# A nanobody against a Pseudomonas DUF4124 domain-containing protein

The target is a DUF4124 domain-containing protein from Pseudomonas.

Target sequence: MRHWWLLLILLPLLATAEIYRWTDAKGTLHYGERPPAGAQKVDVRPQVIERDAATQAREERTERFFGARREEQAKTAVEAQQKQSSRNERCRALRSNLGTLNSGRKLYYRDDKGERVFYSDEQLSTARRKIDARLAADCA

Starting nanobody, numbered sequentially along the chain: EVQLVESGGGLVQTGDSLRLSCAASGSTFGITMHAWFRQAPGKQRELVARVILEVLANYADFAKVRFTISRDTAKQTVYLQMSSLRPEDTAVYYCAVSKSGRMYWGQGTQVTVSS

Folding the sequences together gives this model.
């Protein structure tokens, strides 16, 4: 049932196959796809009118409007995908850093003289809390 | 292997702002620190700023107020925003990272601040 809105899109396609004309008992003229027995089939064509400049301009404005709308939707989709990818990469990096902190390995960097400088327990505890907060806020 | 390329240096006037960029390429997973160092003529290389594990920033005293280190993880780039530049900030600025206990260095970008 979550996809019933897709059926609304299909209904117009089903309604246009063939058209019949009939007159009911009151003399009222009807057109429809499901006539009573004996109804006359009609070839319902739009009346073909020679196109003028106003009609062509209106058609061109309609085409430009829907074309611009398609382009804007495509641009928005690309931007959304880029934001999603950037968010995923940030969250992947945060989870990797949390794994490094939880590995039990001693973490260090080398200073200007090549000597190991180990991070203090306080620095690592603070980093863990900040990473956990960022994961909860941005990566839930 | 990690390769680092600095950019954004140049000649500026006292009081100007400048943003340095450092693009990292190669295998960038496992980097635990990103840093900026500088070396003025005749002086030893000194730390300007670093970011540890994406979340802990440290600054040298001369940089605490005027400089900001930041990262764009998606672009694998670290920045140094420098403001209120002074002639004593004239130096070659180096990007560095620490990965698996090794330091990797860029080639440096010159910053010159004139009076």

All structures and binding effects here are model predictions, and experiments might show something different.

## Trial 1: R to S at position 50

Changing R to S at position 50, in the binder's CDR2, is predicted to boost binding. R50 lies against target Y109 and hydrogen-bonds to it, whereas serine makes no lasting contact. Binder L56 also lets go of target A127. These losses do not explain the gain, though burying a long, charged side chain may cost more than its hydrogen bond repays. This design becomes the template, the best so far, on which further changes are made.

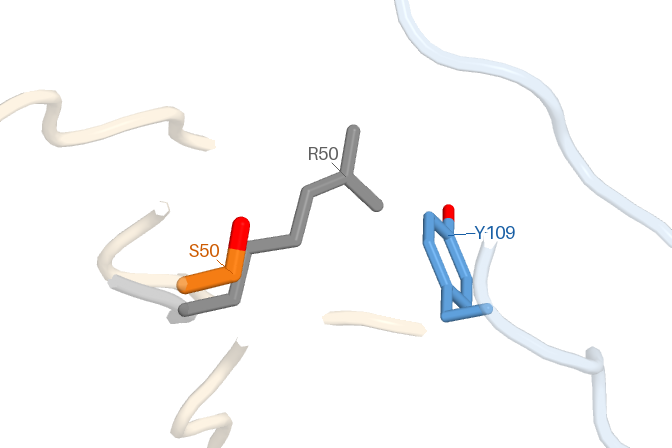
R to S at position 50 beside target Y109, with the old side chain gray, the new one orange and target residues blue. These views use one predicted model apiece and draw its polar contacts as dashes; the text follows the consensus of the predictions, so the two can differ.

## Trial 2: I to V at position 52

With I to V at position 52 in CDR2, predicted affinity decreases. The shorter valine still meets target Y119, but the pose shifts. Binder L53 and L56 gain contacts, while in CDR3, G101 loses its backbone hydrogen bond to target R110 and M103 leaves that same arginine. Isoleucine may set a spacing that lets both loops engage at once.

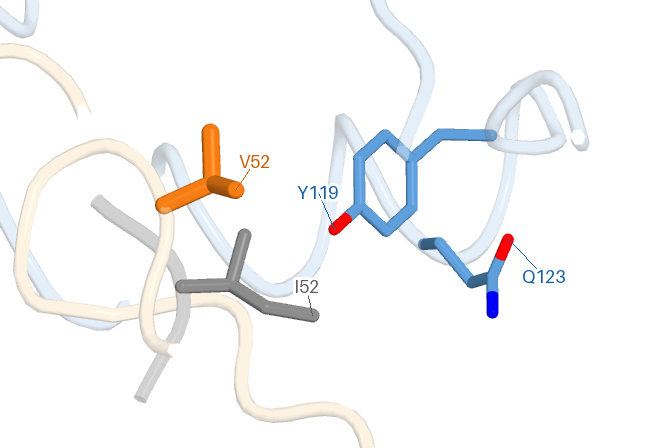
I to V at position 52, with target Y119 and Q123.

## Trial 3: M to E at position 103

Replacing M with E at position 103 in CDR3 is expected to give a weaker binder. Methionine rests on target strand residues Y109 and R110. Glutamate keeps only R110, and binder G101 loses its hydrogen bond to that residue. Despite the arginine's positive charge, this spot seems to suit a flexible nonpolar chain better than an acid.

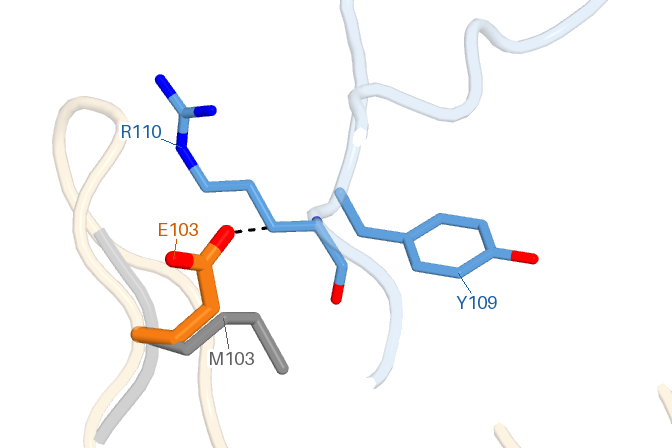
M to E at position 103, with target Y109 and R110.

## Trial 4: E to Y at position 54

E to Y at position 54 in CDR2 leaves predicted affinity about the same. Glutamate only grazes target N97, while tyrosine lies along the helix at A93 and N97. Binder F37 also reaches target Y109, and binder L56 regains target A127. The added contact brings no clear benefit, so the template keeps glutamate.

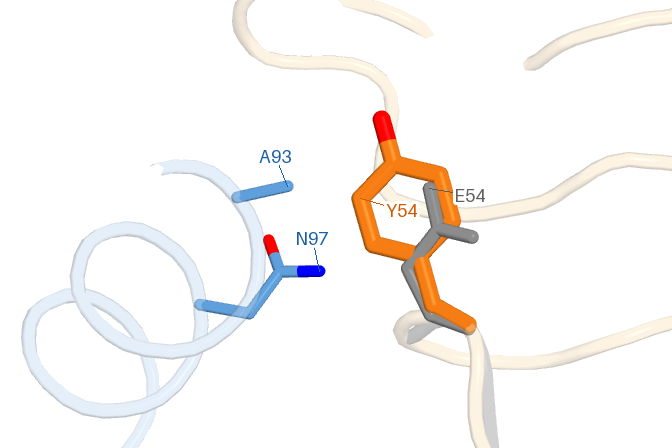
E to Y at position 54, with target A93 and N97.

## Trial 5: F to I at position 29

The change from F to I at position 29 in CDR1 is predicted to have little effect on binding. Phenylalanine covers target helix residues R92 and S96, whereas isoleucine just brushes R92. Binder F37 meanwhile picks up target Y109. The ring's contact appears to be dispensable or easily offset, and the template stays as it is.

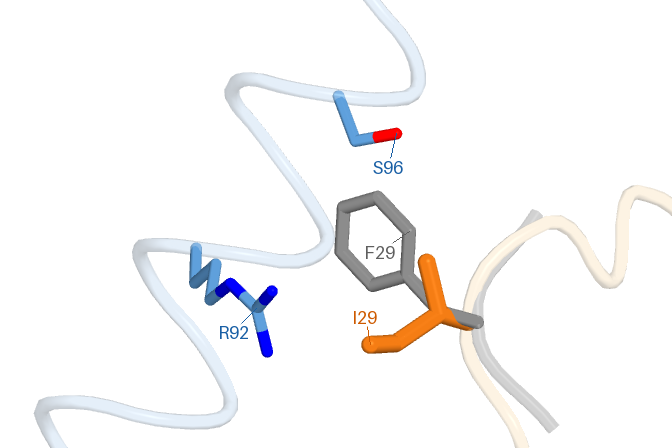
F to I at position 29, with target R92 and S96.

## Trial 6: L to K at position 56

Predicted affinity decreases sharply with L to K at position 56 in CDR2. Leucine sits against target helix residue Q123, but the lysine variant cannot be placed reliably on the target, so its contacts are unknown. A positive charge may be unwelcome beside a helix that already carries K130 and R134.

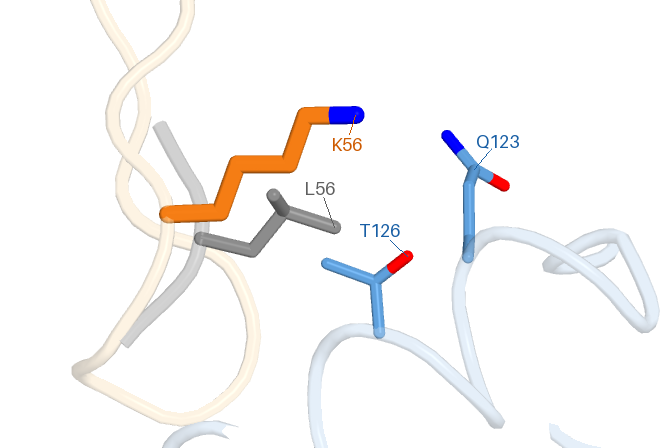
L to K at position 56, with target Q123 and T126.

## Trial 7: T to I at position 32

With T to I at position 32 in CDR1, the nanobody is expected to bind about as well as the template. Threonine makes only a glancing contact with target T100, while isoleucine reaches target loop residue L107. Pairing these nonpolar side chains is chemically reasonable but apparently adds little, and the change is not kept.

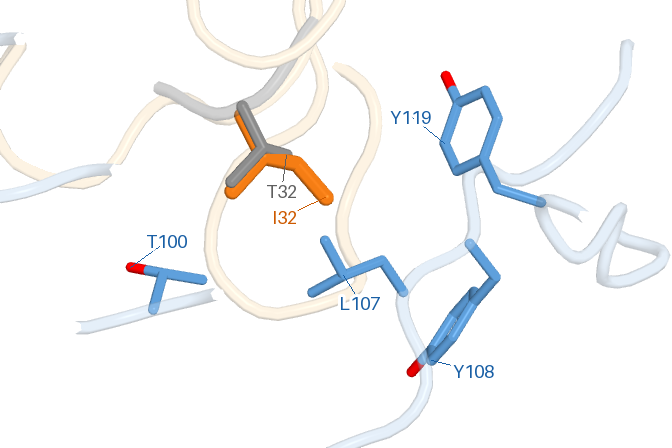
T to I at position 32, with target T100, L107, Y108 and Y119.

## Trial 8: E to G at position 54

Predicted affinity increases when E changes to G at position 54. Like glutamate, glycine only skims target N97, and it also comes near target R134. The firmer gains lie elsewhere: binder L56 settles against target T126 and K130, and binder F37 against target Y109. Since tyrosine also removed the charge without a clear benefit, glycine's small size or backbone freedom probably helps CDR2 seat itself. This design becomes the template.

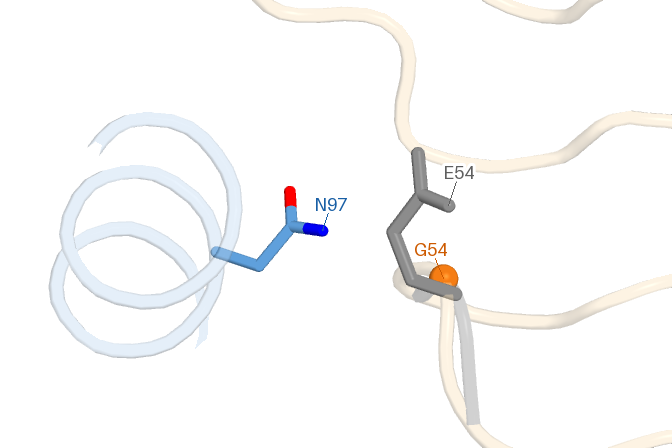
E to G at position 54, with target N97.

## Trial 9: I to Y at position 52

I to Y at position 52 is predicted to diminish binding. Tyrosine trades isoleucine's contact with target Y119 for one with target L107, and the pose shifts. Binder L53 and L56 find new partners, but binder F29 leaves target S96, and binder M33 and F37 both leave target Y109. With a smaller and a larger residue each displacing the binder, this position seems to need a close fit.

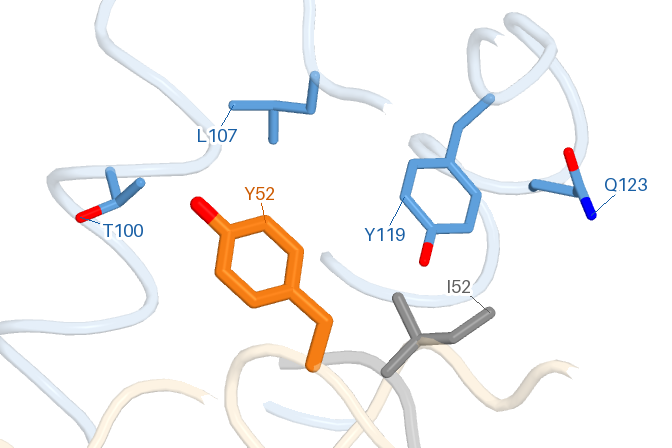
I to Y at position 52, with target T100, L107, Y119 and Q123.

## Trial 10: S to T at position 100

Changing S to T at position 100 in the binder's CDR3 makes no appreciable difference to predicted affinity. Neither residue holds a persistent contact with the target, so the extra methyl group presumably has nothing to act on. The template retains serine.

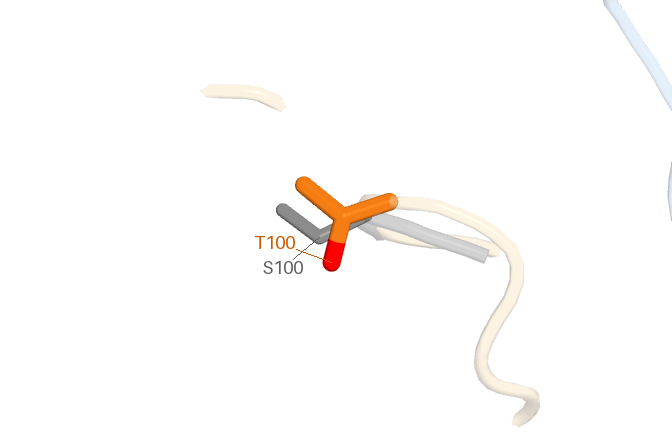
S to T at position 100, with no target residue close enough to be drawn.

## Trial 11: L to F at position 53

L to F at position 53 in CDR2 is expected to make a stronger binder. Leucine contacts target N97, L101 and L107, and its backbone hydrogen-bonds to N97. Phenylalanine preserves all of this and extends to target Y119, L124 and A127, apparently filling a largely hydrophobic pocket between the helices and loops. Binder N58 also gains a hydrogen bond to target Q123, and binder W105 meets target D112. The change is carried into the template.

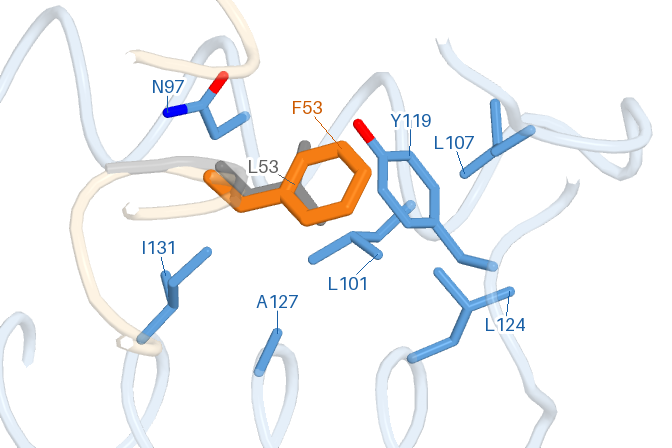
L to F at position 53, with target N97, L101, L107, Y119, L124, A127 and I131.

## Trial 12: F to H at position 53

F to H at position 53 is predicted to diminish binding greatly. Phenylalanine is well seated in its pocket, but no trustworthy pose emerges with histidine. A smaller, polar ring would likely struggle to satisfy its nitrogen atoms among target L101, L107 and L124.

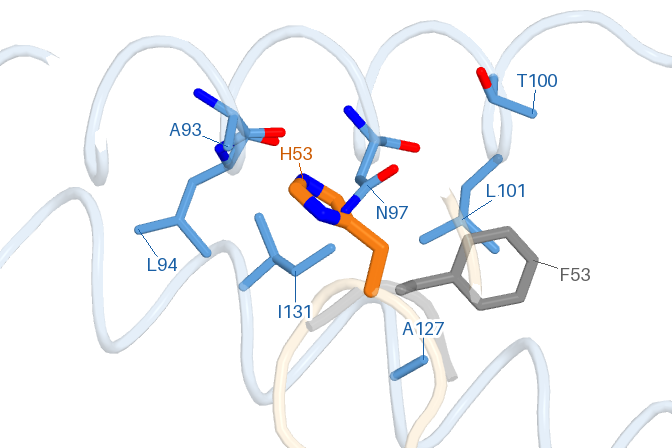
F to H at position 53, with the variant laid onto the earlier design's pose beside target A93, L94, N97, T100, L101, A127 and I131.

## Trial 13: F to V at position 53

With F to V at position 53, predicted affinity decreases steeply. Valine keeps the backbone hydrogen bond to target N97, stays against N97 and L101, and adds I131, but it misses L107, Y119, L124 and A127. Elsewhere, binder L56, G101 and W105 lose their links to target T126, R110 and D112, respectively. Being nonpolar seems insufficient without the reach to fill the pocket.

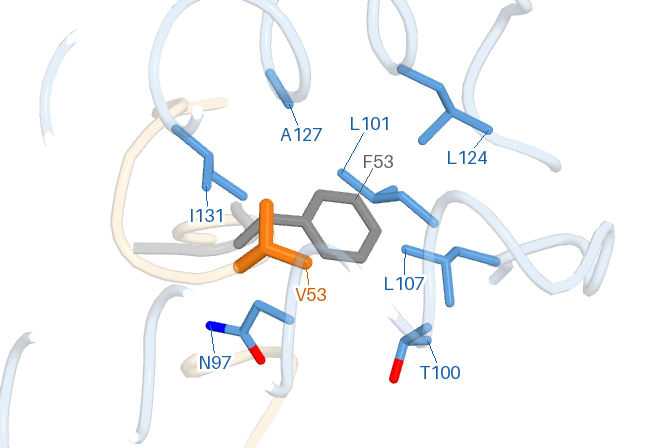
F to V at position 53, with target N97, T100, L101, L107, L124, A127 and I131.

## Trial 14: S to P at position 98

A much weaker binder is expected from S to P at position 98 in CDR3. Serine lightly touches target Y108 and Y109, and proline presses more firmly on Y109. However, binder F29 comes away from target R92 and S96, and framework residue R45 from target D112. Proline restricts the backbone and lacks an amide hydrogen, so it may distort the base of CDR3 and unsettle distant contacts.

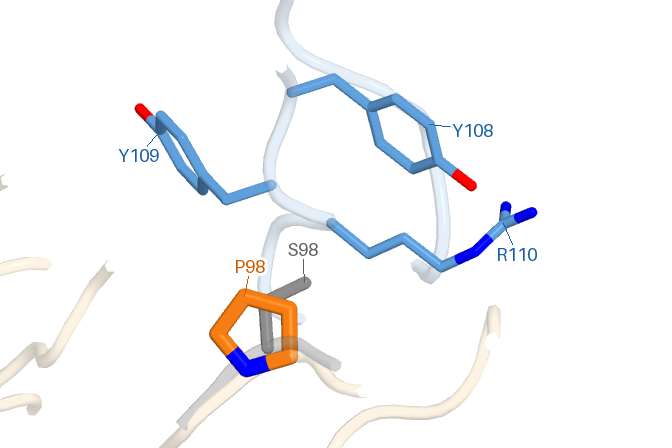
S to P at position 98, with the old binder laid onto the new pose beside target Y108, Y109 and R110.

## Trial 15: I to T at position 31

Predicted affinity holds roughly steady after I to T at position 31 in CDR1. Both residues make only marginal contact with target N97, which may be why the added polarity matters so little. The template is unchanged.

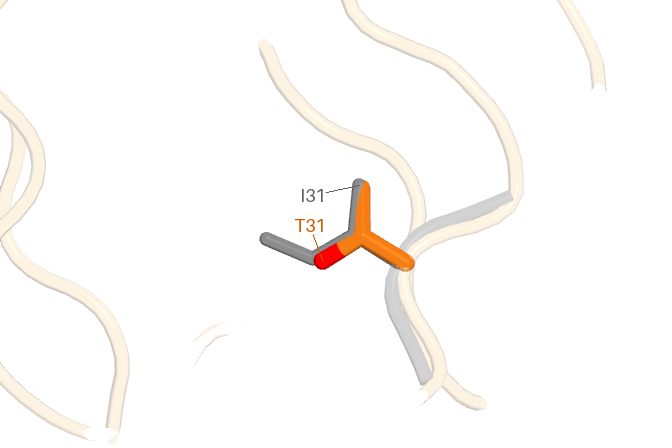
I to T at position 31, with no target residue close enough to be drawn.

## Trial 16: F to Y at position 29

F to Y at position 29 is predicted to neither boost nor diminish binding noticeably. Both rings lie against target R92 and S96, and the added hydroxyl makes no evident hydrogen bond to the target. Together with the isoleucine result, this suggests a tolerant position. Phenylalanine stays in the template.

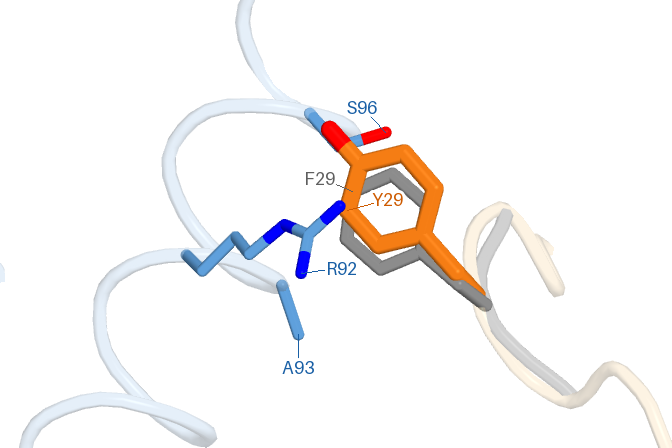
F to Y at position 29, with target R92, A93 and S96.

## Trial 17: F to W at position 53

Changing F to W at position 53 decreases predicted affinity. Tryptophan meets the same pocket residues as phenylalanine and keeps the backbone hydrogen bond to target N97. Yet binder N58 loses its hydrogen bond to target Q123, and binder M103 slips off target Y109. The larger ring may be too bulky to fit without disturbing the rest of the interface, so the change is not adopted.

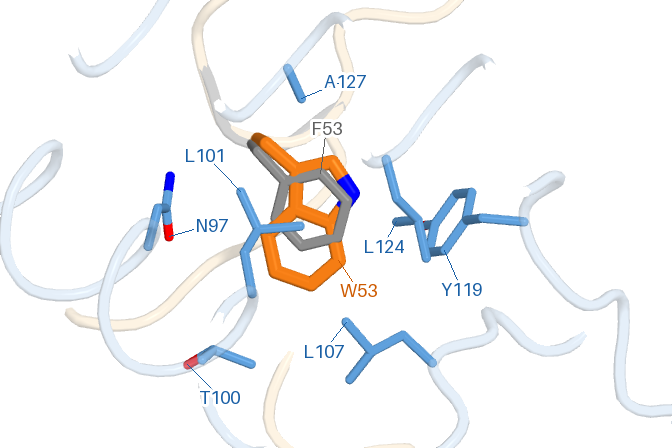
F to W at position 53, with target N97, T100, L101, L107, Y119, L124 and A127.

## The final design and what the target favors

The best design is that of trial 11, which combines R to S at position 50, E to G at position 54 and L to F at position 53. It is expected to be a far stronger binder than the starting nanobody, and its interface is predicted with confidence.

Final sequence: EVQLVESGGGLVQTGDSLRLSCAASGSTFGITMHAWFRQAPGKQRELVASVIFGVLANYADFAKVRFTISRDTAKQTVYLQMSSLRPEDTAVYYCAVSKSGRMYWGQGTQVTVSS

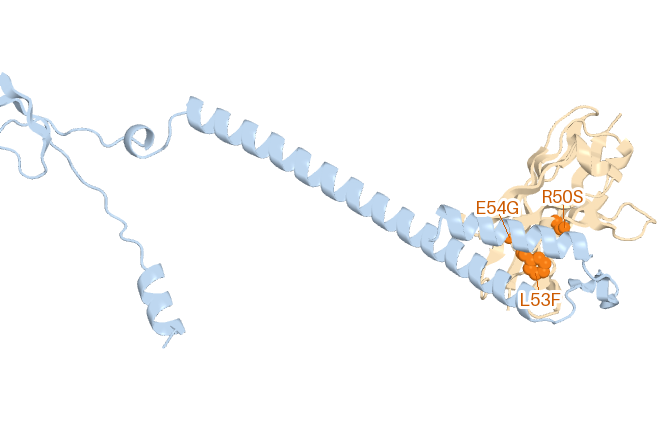
The whole final complex, with the target pale blue, the binder pale orange and the side chains that differ from the start shown as orange spheres.

The predictions favor an interface centered on CDR2. Binder position 53 is best served by phenylalanine, which fills the pocket lined by target L101, L107, Y119, L124 and A127 while its backbone hydrogen-bonds to N97. Isoleucine suits binder position 52, against target Y119 and Q123. Glycine is preferred at position 54, where its backbone hydrogen-bonds to target R134 in the final model. Binder V55 and L56 lay nonpolar side chains along that same helix, and binder N58 hydrogen-bonds to target Q123.

A second patch forms around target Y109 and R110. Here the predictions favor methionine over glutamate at binder position 103, an intact backbone hydrogen bond from binder G101 to target R110, and serine over arginine at binder position 50. Binder M33 and F37 also meet target Y109, while binder R45 and W105 flank target D112. Binder positions 29, 31, 32 and 100 tolerate the changes tried, with little predicted effect.

The predictions argue against a polar, short or oversized residue at binder position 53, valine or tyrosine at 52, lysine at 56, an acid at 103 and proline at 98. Overall, they favor a snug hydrophobic fit in CDR2 that leaves the contacts with the target's strand undisturbed.